# Side-chain substitutions in a minibinder against an Erythrobacter short chain dehydrogenase-like protein

This site asks a binder to satisfy an extended strand, a largely hydrophobic helical face and a neighboring polar helix at once. Nonpolar surface has to be covered while backbone and side-chain polar groups find hydrogen-bond partners. The target is a short chain dehydrogenase-like proteobacteria domain-containing protein from Erythrobacter, possibly a single domain of it, and the binder has 92 residues. All structures and binding outcomes are computational estimates, and none has been measured.

Target sequence: MTLAQYHVSDLPEGPLQASAVFFAGHLDAVREAMGKGDLVIVLPPAGPDHTDWRQSLARDLARDAAPTRVNVIGAGDETQCRALIGYLAGAKGVTGHYAQTHD

Starting design: SDTLPIFILKNGKVYPGVVTIDGDDNPADFISVSVDGNDVYIYPNWYDDYDEDGKPKTYDVTVKFDIDGEEVTATVKIKSDDDDSSSIIRIN

Folding the sequences together gives this model.
């Protein structure tokens, strides 16, 4: 089973600016992708001051998409990110989570 | 469902687990979860959720993981009106 991925390459460093850019620039495309099936959103790595908005994003998208699964990853480490996406592809019921990867 | 499937990232590997909450409640109705490596953050979904005495409701949230064949379990108590918005469980 293949899990669709939506990659965001750049976001501002501040959490307010990053969330504003995400919602203005990516939300419509993300919602279109969710209409096609389960989705993982891959964001740039971020510090703990981003956790609240990223977790809220994952929760709210998952509630809107149910029964379609939506999860969010902070891509701090390529190997962990790949392993997590592989896990999520078959993980029934795993939805609405934000996970930050590290080296 | 009485459990919420989750995962952690530890030593470059993904370990699946589950979250349960007190009583017969579905965890997804009461909490949200985020993961930072082997740290699990538990967020209450409701502010101002009160018991019959007018006090913020308190929930015991338990996470359970199978780490390389060993079961790891941890429990935290959360309050529905917690100003800090999350509790942290580190899975070693």
């Amino acid at each position: 089973m293949t899990l669709a991925q939506y990659h965001v390459s750049d976001l501002p460093e501040g959490p307010l600016q990053a969330s504003a850019v995400f919602f203005a620039g990516h939300l419509d495309a993300v919602r279109e992708a969710m209409g096609k099936g389960d989705l993982v959103i891959v964001l740039p790595p971020a510090g703990p001051d981003h956790t609240d908005w990223r977790q809220s994003l994952a929760r709210d998208l998952a509630r809107d998409a149910a029964p379609t699964r939506v999860n969010v990853i902070g891509a701090g480490d390529e190997t962990q990110c790949r392993a997590l996406i592989g896990y999520l592809a078959g993980a029934k019921g795993v939805t609405g989570h934000y996970a930050q990867t590290h080296d | 469902s009485d459990t919420l499937p989750i995962f952690i990232l530890k030593n470059g590997k993904v370990y699946p687990g589950v979250v349960t909450i007190d009583g017969d409640d579905n965890p997804a109705d009461f909490i949200s979860v985020s993961v930072d490596g082997n740290d699990v953050y538990i967020y209450p979904n409701w502010y101002d959720d009160y018991d019959e005495d007018g006090k913020p409701k308190t929930y015991d949230v338990t996470v359970k993981f199978d780490i390389d064949g060993e079961e790891v379990t941890a429990t935290v108590k959360i309050k529905s009106d917690d100003d800090d918005s999350s509790s942290i469980i580190r899975i070693n």

In the starting model, the binder's third strand pairs with the target strand H97–T101 through the backbone of V35. Binder F7, L9 and V14 cover the target helix carrying A83, L84 and Y87, while binder S32, S34 and Y43 face the helix carrying Q55 and R59. Each step makes a substitution in the binder and is compared with the current lead, initially the starting design.

## 1. L9V

In the prediction, L9V looks like a step backward. L9, on the binder's first strand, rests against target L84 and T101, whereas the valine variant has no reliably placed complex. The shorter, β-branched side chain probably cannot span the same distance.

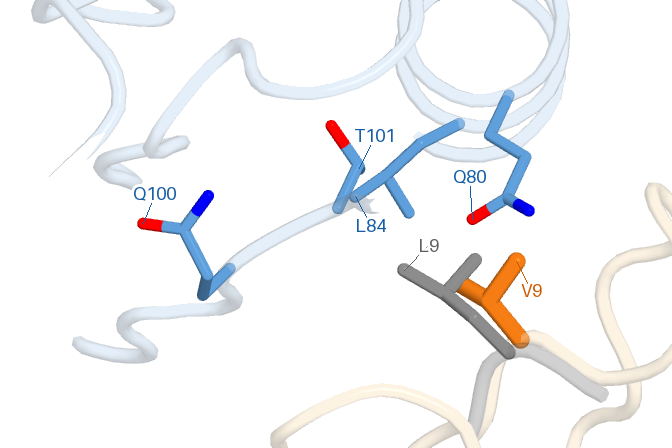
L9V with target Q80, L84, Q100 and T101; in the close-ups the old side chain is gray, the new one orange and target residues blue. Throughout, dashed lines are the polar contacts of just the one model drawn; only those that persist from model to model count as bonds in the text.

## 2. V35L

With V35L, predicted affinity increases relative to the current lead. This third-strand position keeps its backbone hydrogen bonds to target Y98 and Q100 and its contact with A99, and leucine also reaches H97. The extra reach plausibly improves packing without disturbing the strand pairing. V35L is carried forward.

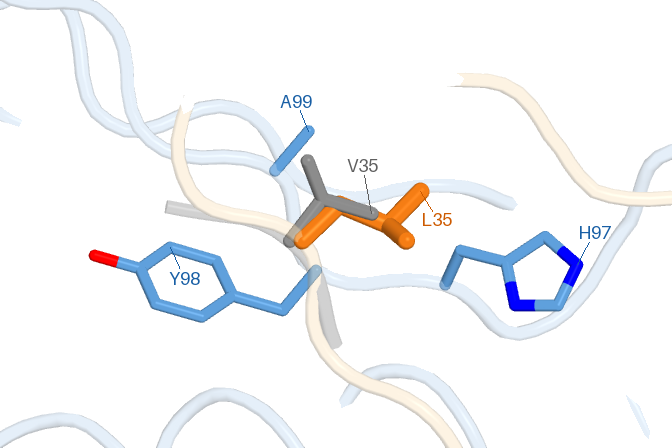
V35L with target H97, Y98 and A99.

## 3. D36H

D36H seems to hurt predicted binding. D36, next along the third strand, touches target Q100 and H102 and hydrogen-bonds to H102. Histidine bonds to Q100 instead and leaves H102, while binder P5 and S34 lose contact with target V94 and Q55, respectively. A carboxylate appears to be the better partner for the target's imidazole.

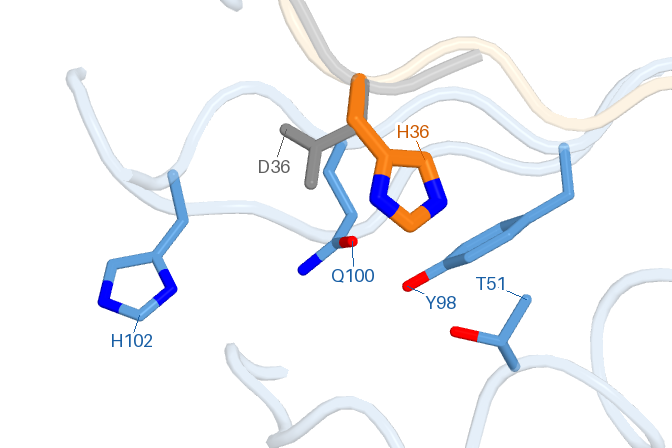
D36H with target T51, Y98, Q100 and H102.

## 4. I6Y

Under I6Y, computed binding deteriorates sharply. I6, on the first strand, lies against target H97, and with tyrosine the binder has no dependable placement. The ring may be too bulky to sit beside that histidine.

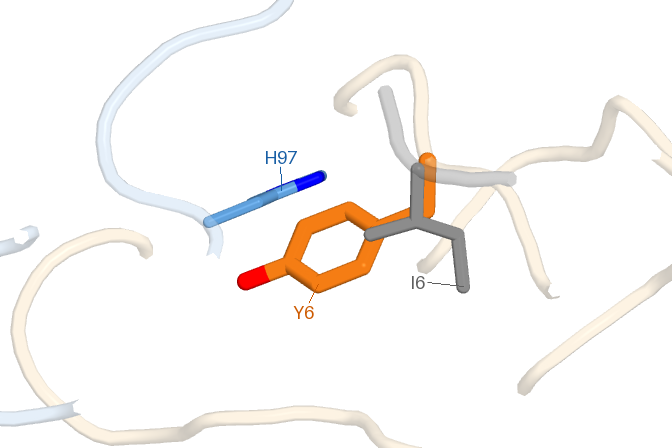
I6Y with target H97.

## 5. L9F

When it comes to L9F, predicted binding gets much worse. In the current lead, L9 touches only target L84, while phenylalanine spreads across Q80, A83, L84 and T101. Elsewhere, binder L4 leaves target H97, V14 leaves L84 and S34 leaves Q55. The ring seems to gain local contact at the expense of the overall fit.

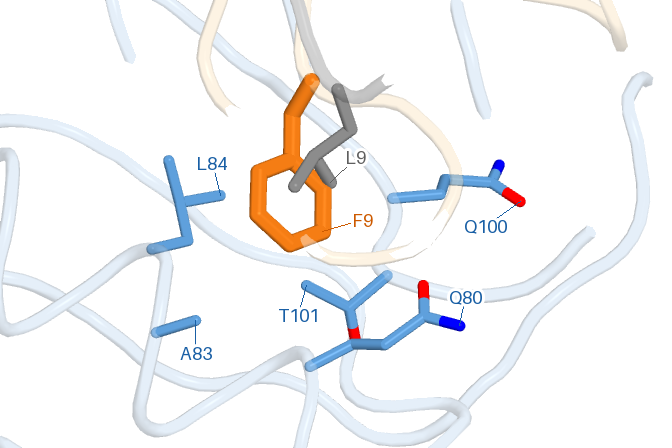
L9F with target Q80, A83, L84, Q100 and T101.

## 6. S34D

The S34D variant is expected to bind the target less well. Like serine, aspartate at this third-strand position touches target Q55, and it adds a salt bridge to R59. However, binder L35 loses its backbone hydrogen bond to target Y98, and the L4–H97 and S32–Q55 contacts disappear. The ion pair probably does not repay the weakened strand pairing.

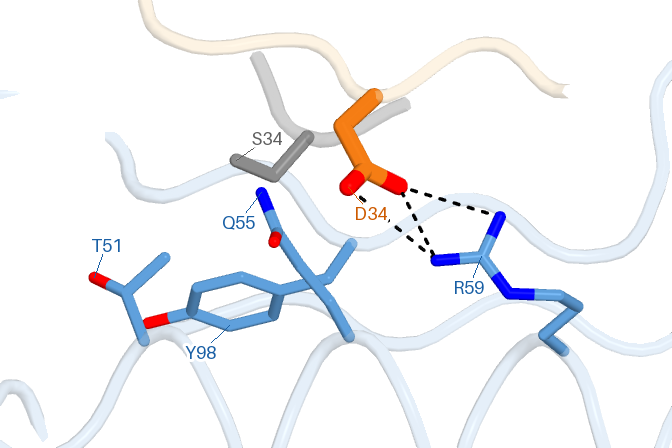
S34D with target T51, Q55, R59 and Y98.

## 7. A28E

A28E looks like a wash in the prediction. The backbone of A28, in a binder loop, hydrogen-bonds to target R63, whereas glutamate makes no persistent contact despite its complementary charge. That peripheral bond appears to contribute little, and alanine is retained.

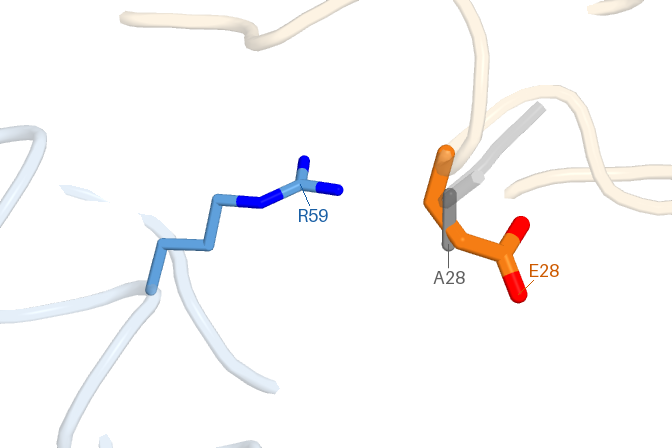
A28E with target R59.

## 8. F7L

With F7L, predicted affinity falls far below that of the current lead. F7 projects from the first strand into a hydrophobic patch formed by target L84, Y87, L88, V94 and A99. The leucine variant cannot be positioned with confidence, which suggests that a smaller aliphatic group underfills the patch.

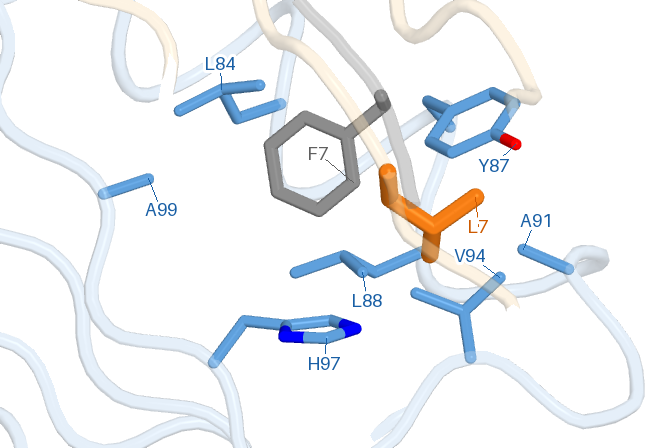
F7L, laid onto the earlier design's pose, with target L84, Y87, L88, V94, H97 and A99.

## 9. S32Q

S32Q seems to weaken modelled binding. S32, on the third strand, touches and hydrogen-bonds to target Q55. Glutamine keeps a hydrogen bond there and leans against R59, but binder S34 loses its own contact with Q55. The longer side chain may crowd this polar face.

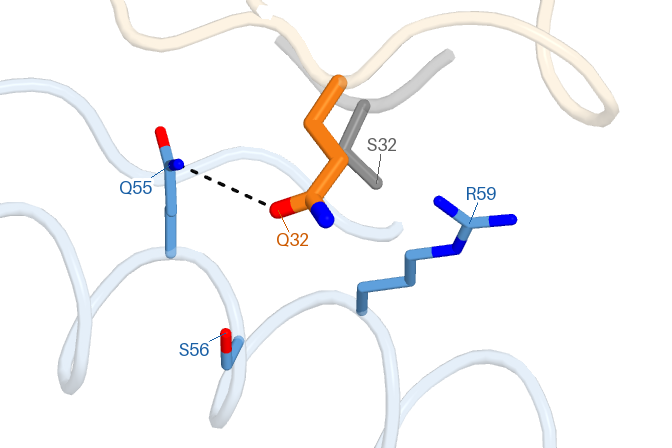
S32Q with target Q55, S56 and R59.

## 10. L9T

Under L9T, predicted binding deteriorates steeply. Leucine's contact with target L84 gives way to an uncertain binding arrangement. Threonine is short and β-branched like valine, and its hydroxyl is probably a further liability against a nonpolar neighbor.

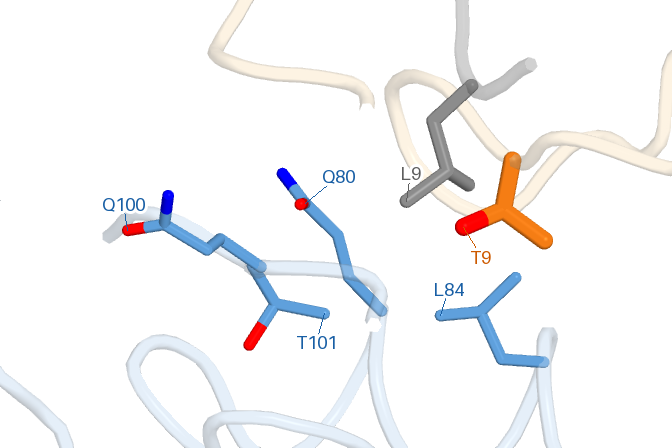
L9T, laid onto the earlier design's pose, with target Q80, L84, Q100 and T101.

## 11. L9G

As for L9G, computed binding gets worse. The side chain that met target L84 is gone, and the binder adopts a different pose, with the G9 backbone hydrogen-bonding to target H7 and S9. Taken together, the variants at this position suggest that leucine's size and shape help hold the original arrangement.

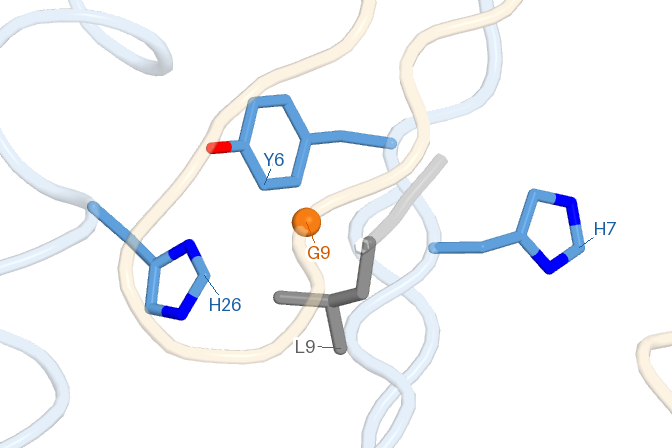
L9G, with the old binder laid onto the new pose, beside target Y6, H7 and H26.

## 12. F7I

The F7I variant is predicted to bind far less well. Phenylalanine's contacts around target L84, Y87 and V94 are replaced by no well-defined complex. As with leucine, hydrophobicity alone appears insufficient without the broad, flat ring.

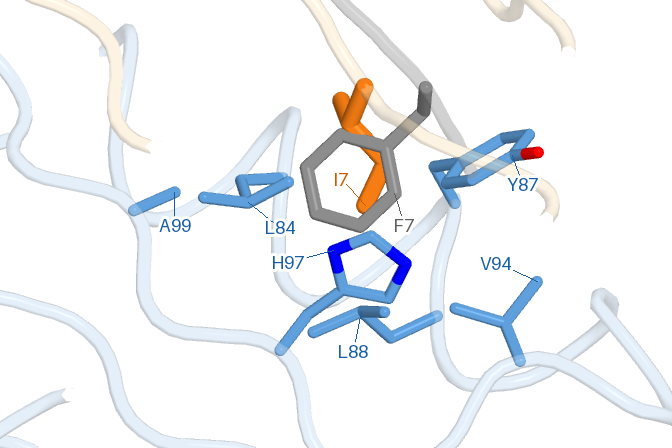
F7I with target L84, Y87, L88, V94, H97 and A99.

## 13. D29M

D29M looks like a large step backward in the model. D29 sits in a binder loop and only grazes target R63, yet the methionine variant has no trustworthy placement. So faint a contact does not explain the loss, although aspartate might support the loop's shape or a favorable charge balance.

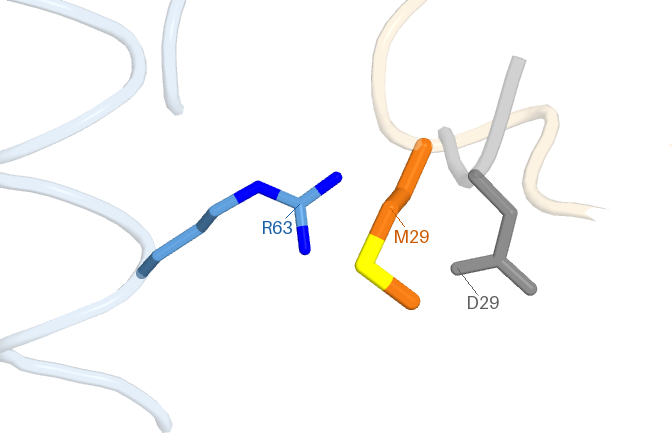
D29M, laid onto the earlier design's pose, with target R63.

## 14. F7R

With F7R, expected affinity decreases greatly relative to the current lead. The phenyl ring's contacts with the hydrophobic patch give way to an unresolved binding mode. Arginine would bring a charge among target L84, L88 and V94, where shedding its water is likely to be costly.

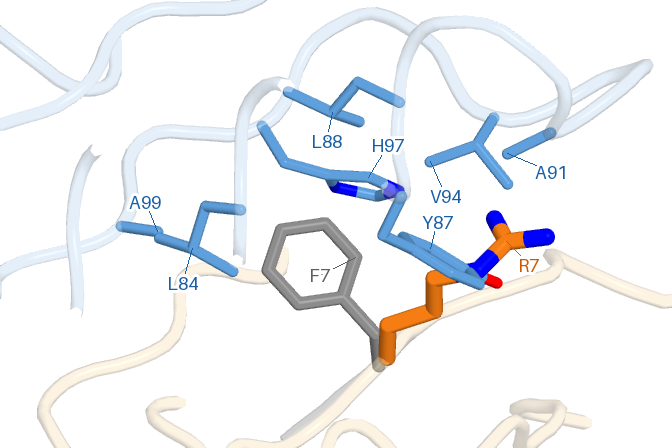
F7R, laid onto the earlier design's pose, with target L84, Y87, L88, V94, H97 and A99.

## 15. I6T

I6T seems to help predicted binding. Threonine preserves isoleucine's contact with target H97 and adds a hydrogen bond to it. Binder V33 now also touches H97 and binder Y43 hydrogen-bonds to target D52, while the L4–H97 and S32–Q55 contacts lapse. Tyrosine also offers a hydroxyl, so the benefit probably depends on presenting it from a compact side chain. I6T joins V35L in the current lead.

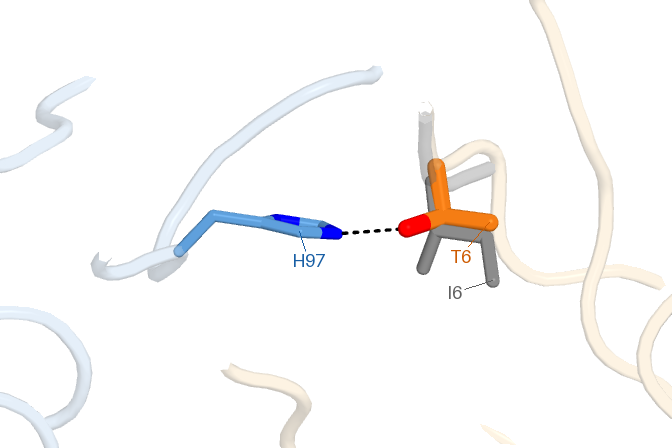
I6T with target H97.

## 16. D36H

Under D36H, now on the I6T/V35L background, computed binding deteriorates sharply. Histidine touches target Q100 without hydrogen-bonding to it, and aspartate's bond and contact with H102 are again lost. Binder L9 gains target T101, while V14 leaves A83. The loss of H102 on both backgrounds supports a specific role for the aspartate.

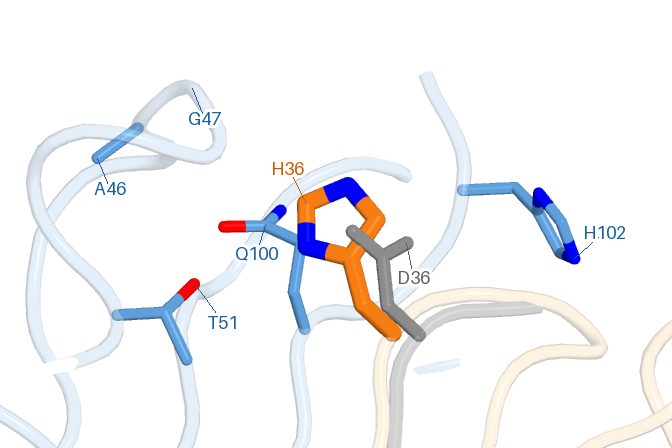
D36H with target A46, G47, T51, Q100 and H102.

## 17. F7Y

When it comes to F7Y, predicted binding gets far worse. In the current lead, F7 contacts target L84, Y87, L88, V94, H97 and A99, but the tyrosine variant has no credible docked position. The only addition is a hydroxyl, so the patch appears to lack either room or a polar partner at the ring's tip.

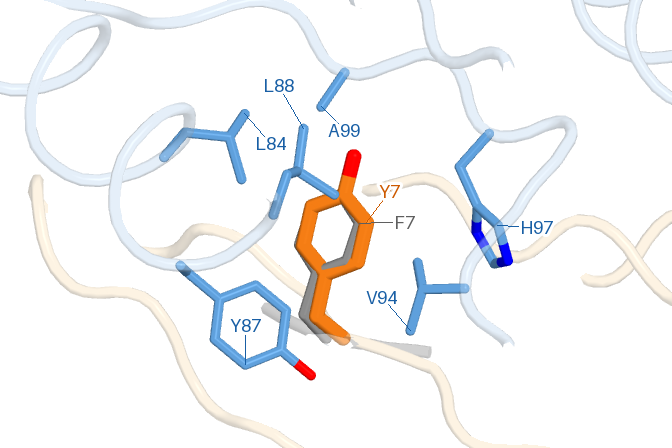
F7Y with target L84, Y87, L88, V94, H97 and A99.

## 18. D24I

The D24I variant is expected to bind the target better. Neither aspartate nor isoleucine at this binder loop position makes lasting contact with the target, so the contacts do not account for the gain. An indirect effect on loop conformation or net charge is possible. D24I is carried forward.

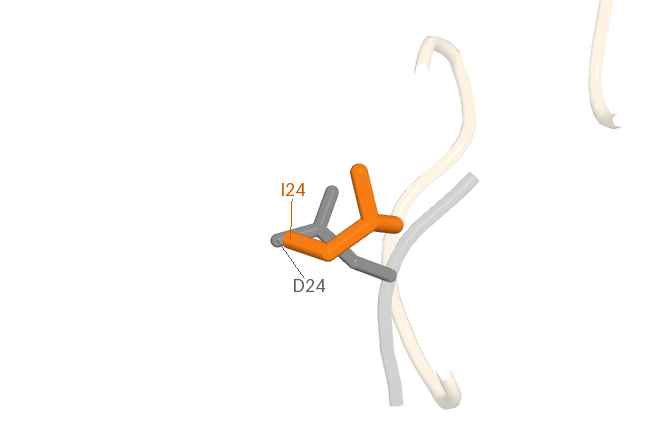
D24I, with no target residue close enough to be drawn.

## The final design and the target's preferences

The best design overall is I6T/D24I/V35L. It is predicted to bind far better than the starting design, and its interface is modelled with confidence.

Final design: SDTLPTFILKNGKVYPGVVTIDGIDNPADFISVSLDGNDVYIYPNWYDDYDEDGKPKTYDVTVKFDIDGEEVTATVKIKSDDDDSSSIIRIN

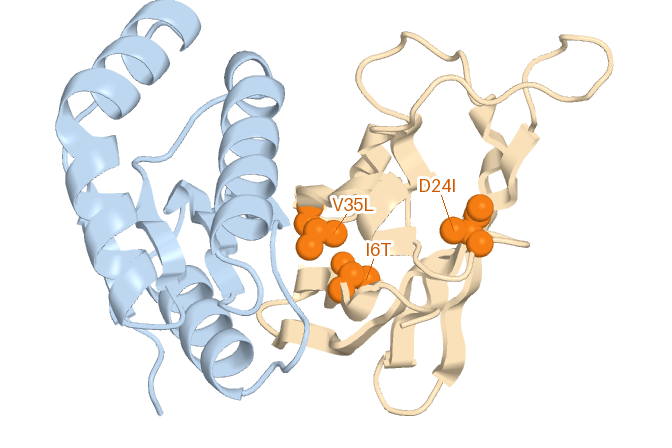
The whole final complex, with the target pale blue, the binder pale orange and the side chains that differ from the start as orange spheres.

The predictions favor a binder that pairs its backbone with target Y98 and Q100 and covers the adjacent hydrophobic face. Leucine is preferred to valine at binder position 35, over target A99. Phenylalanine at position 7 best suits the patch around target L84, Y87 and V94, where aliphatic, charged and hydroxylated replacements all fare much worse. Binder V14, never varied, covers the same helix. Leucine is also favored over smaller residues and phenylalanine at position 9, which meets target Q80 in the final model.

Around this core, the predictions favor compact polar side chains: threonine at binder position 6 for target H97, aspartate at 36 for H102, and serines at 32 and 34 facing R59 and Q55. In the binder's loops they favor D29 and I24, for reasons the contacts leave open. They disfavor bulky rings at positions 6 and 9, histidine at 36, and any new local contact, even a salt bridge, that comes at the cost of the strand pairing or neighboring packing.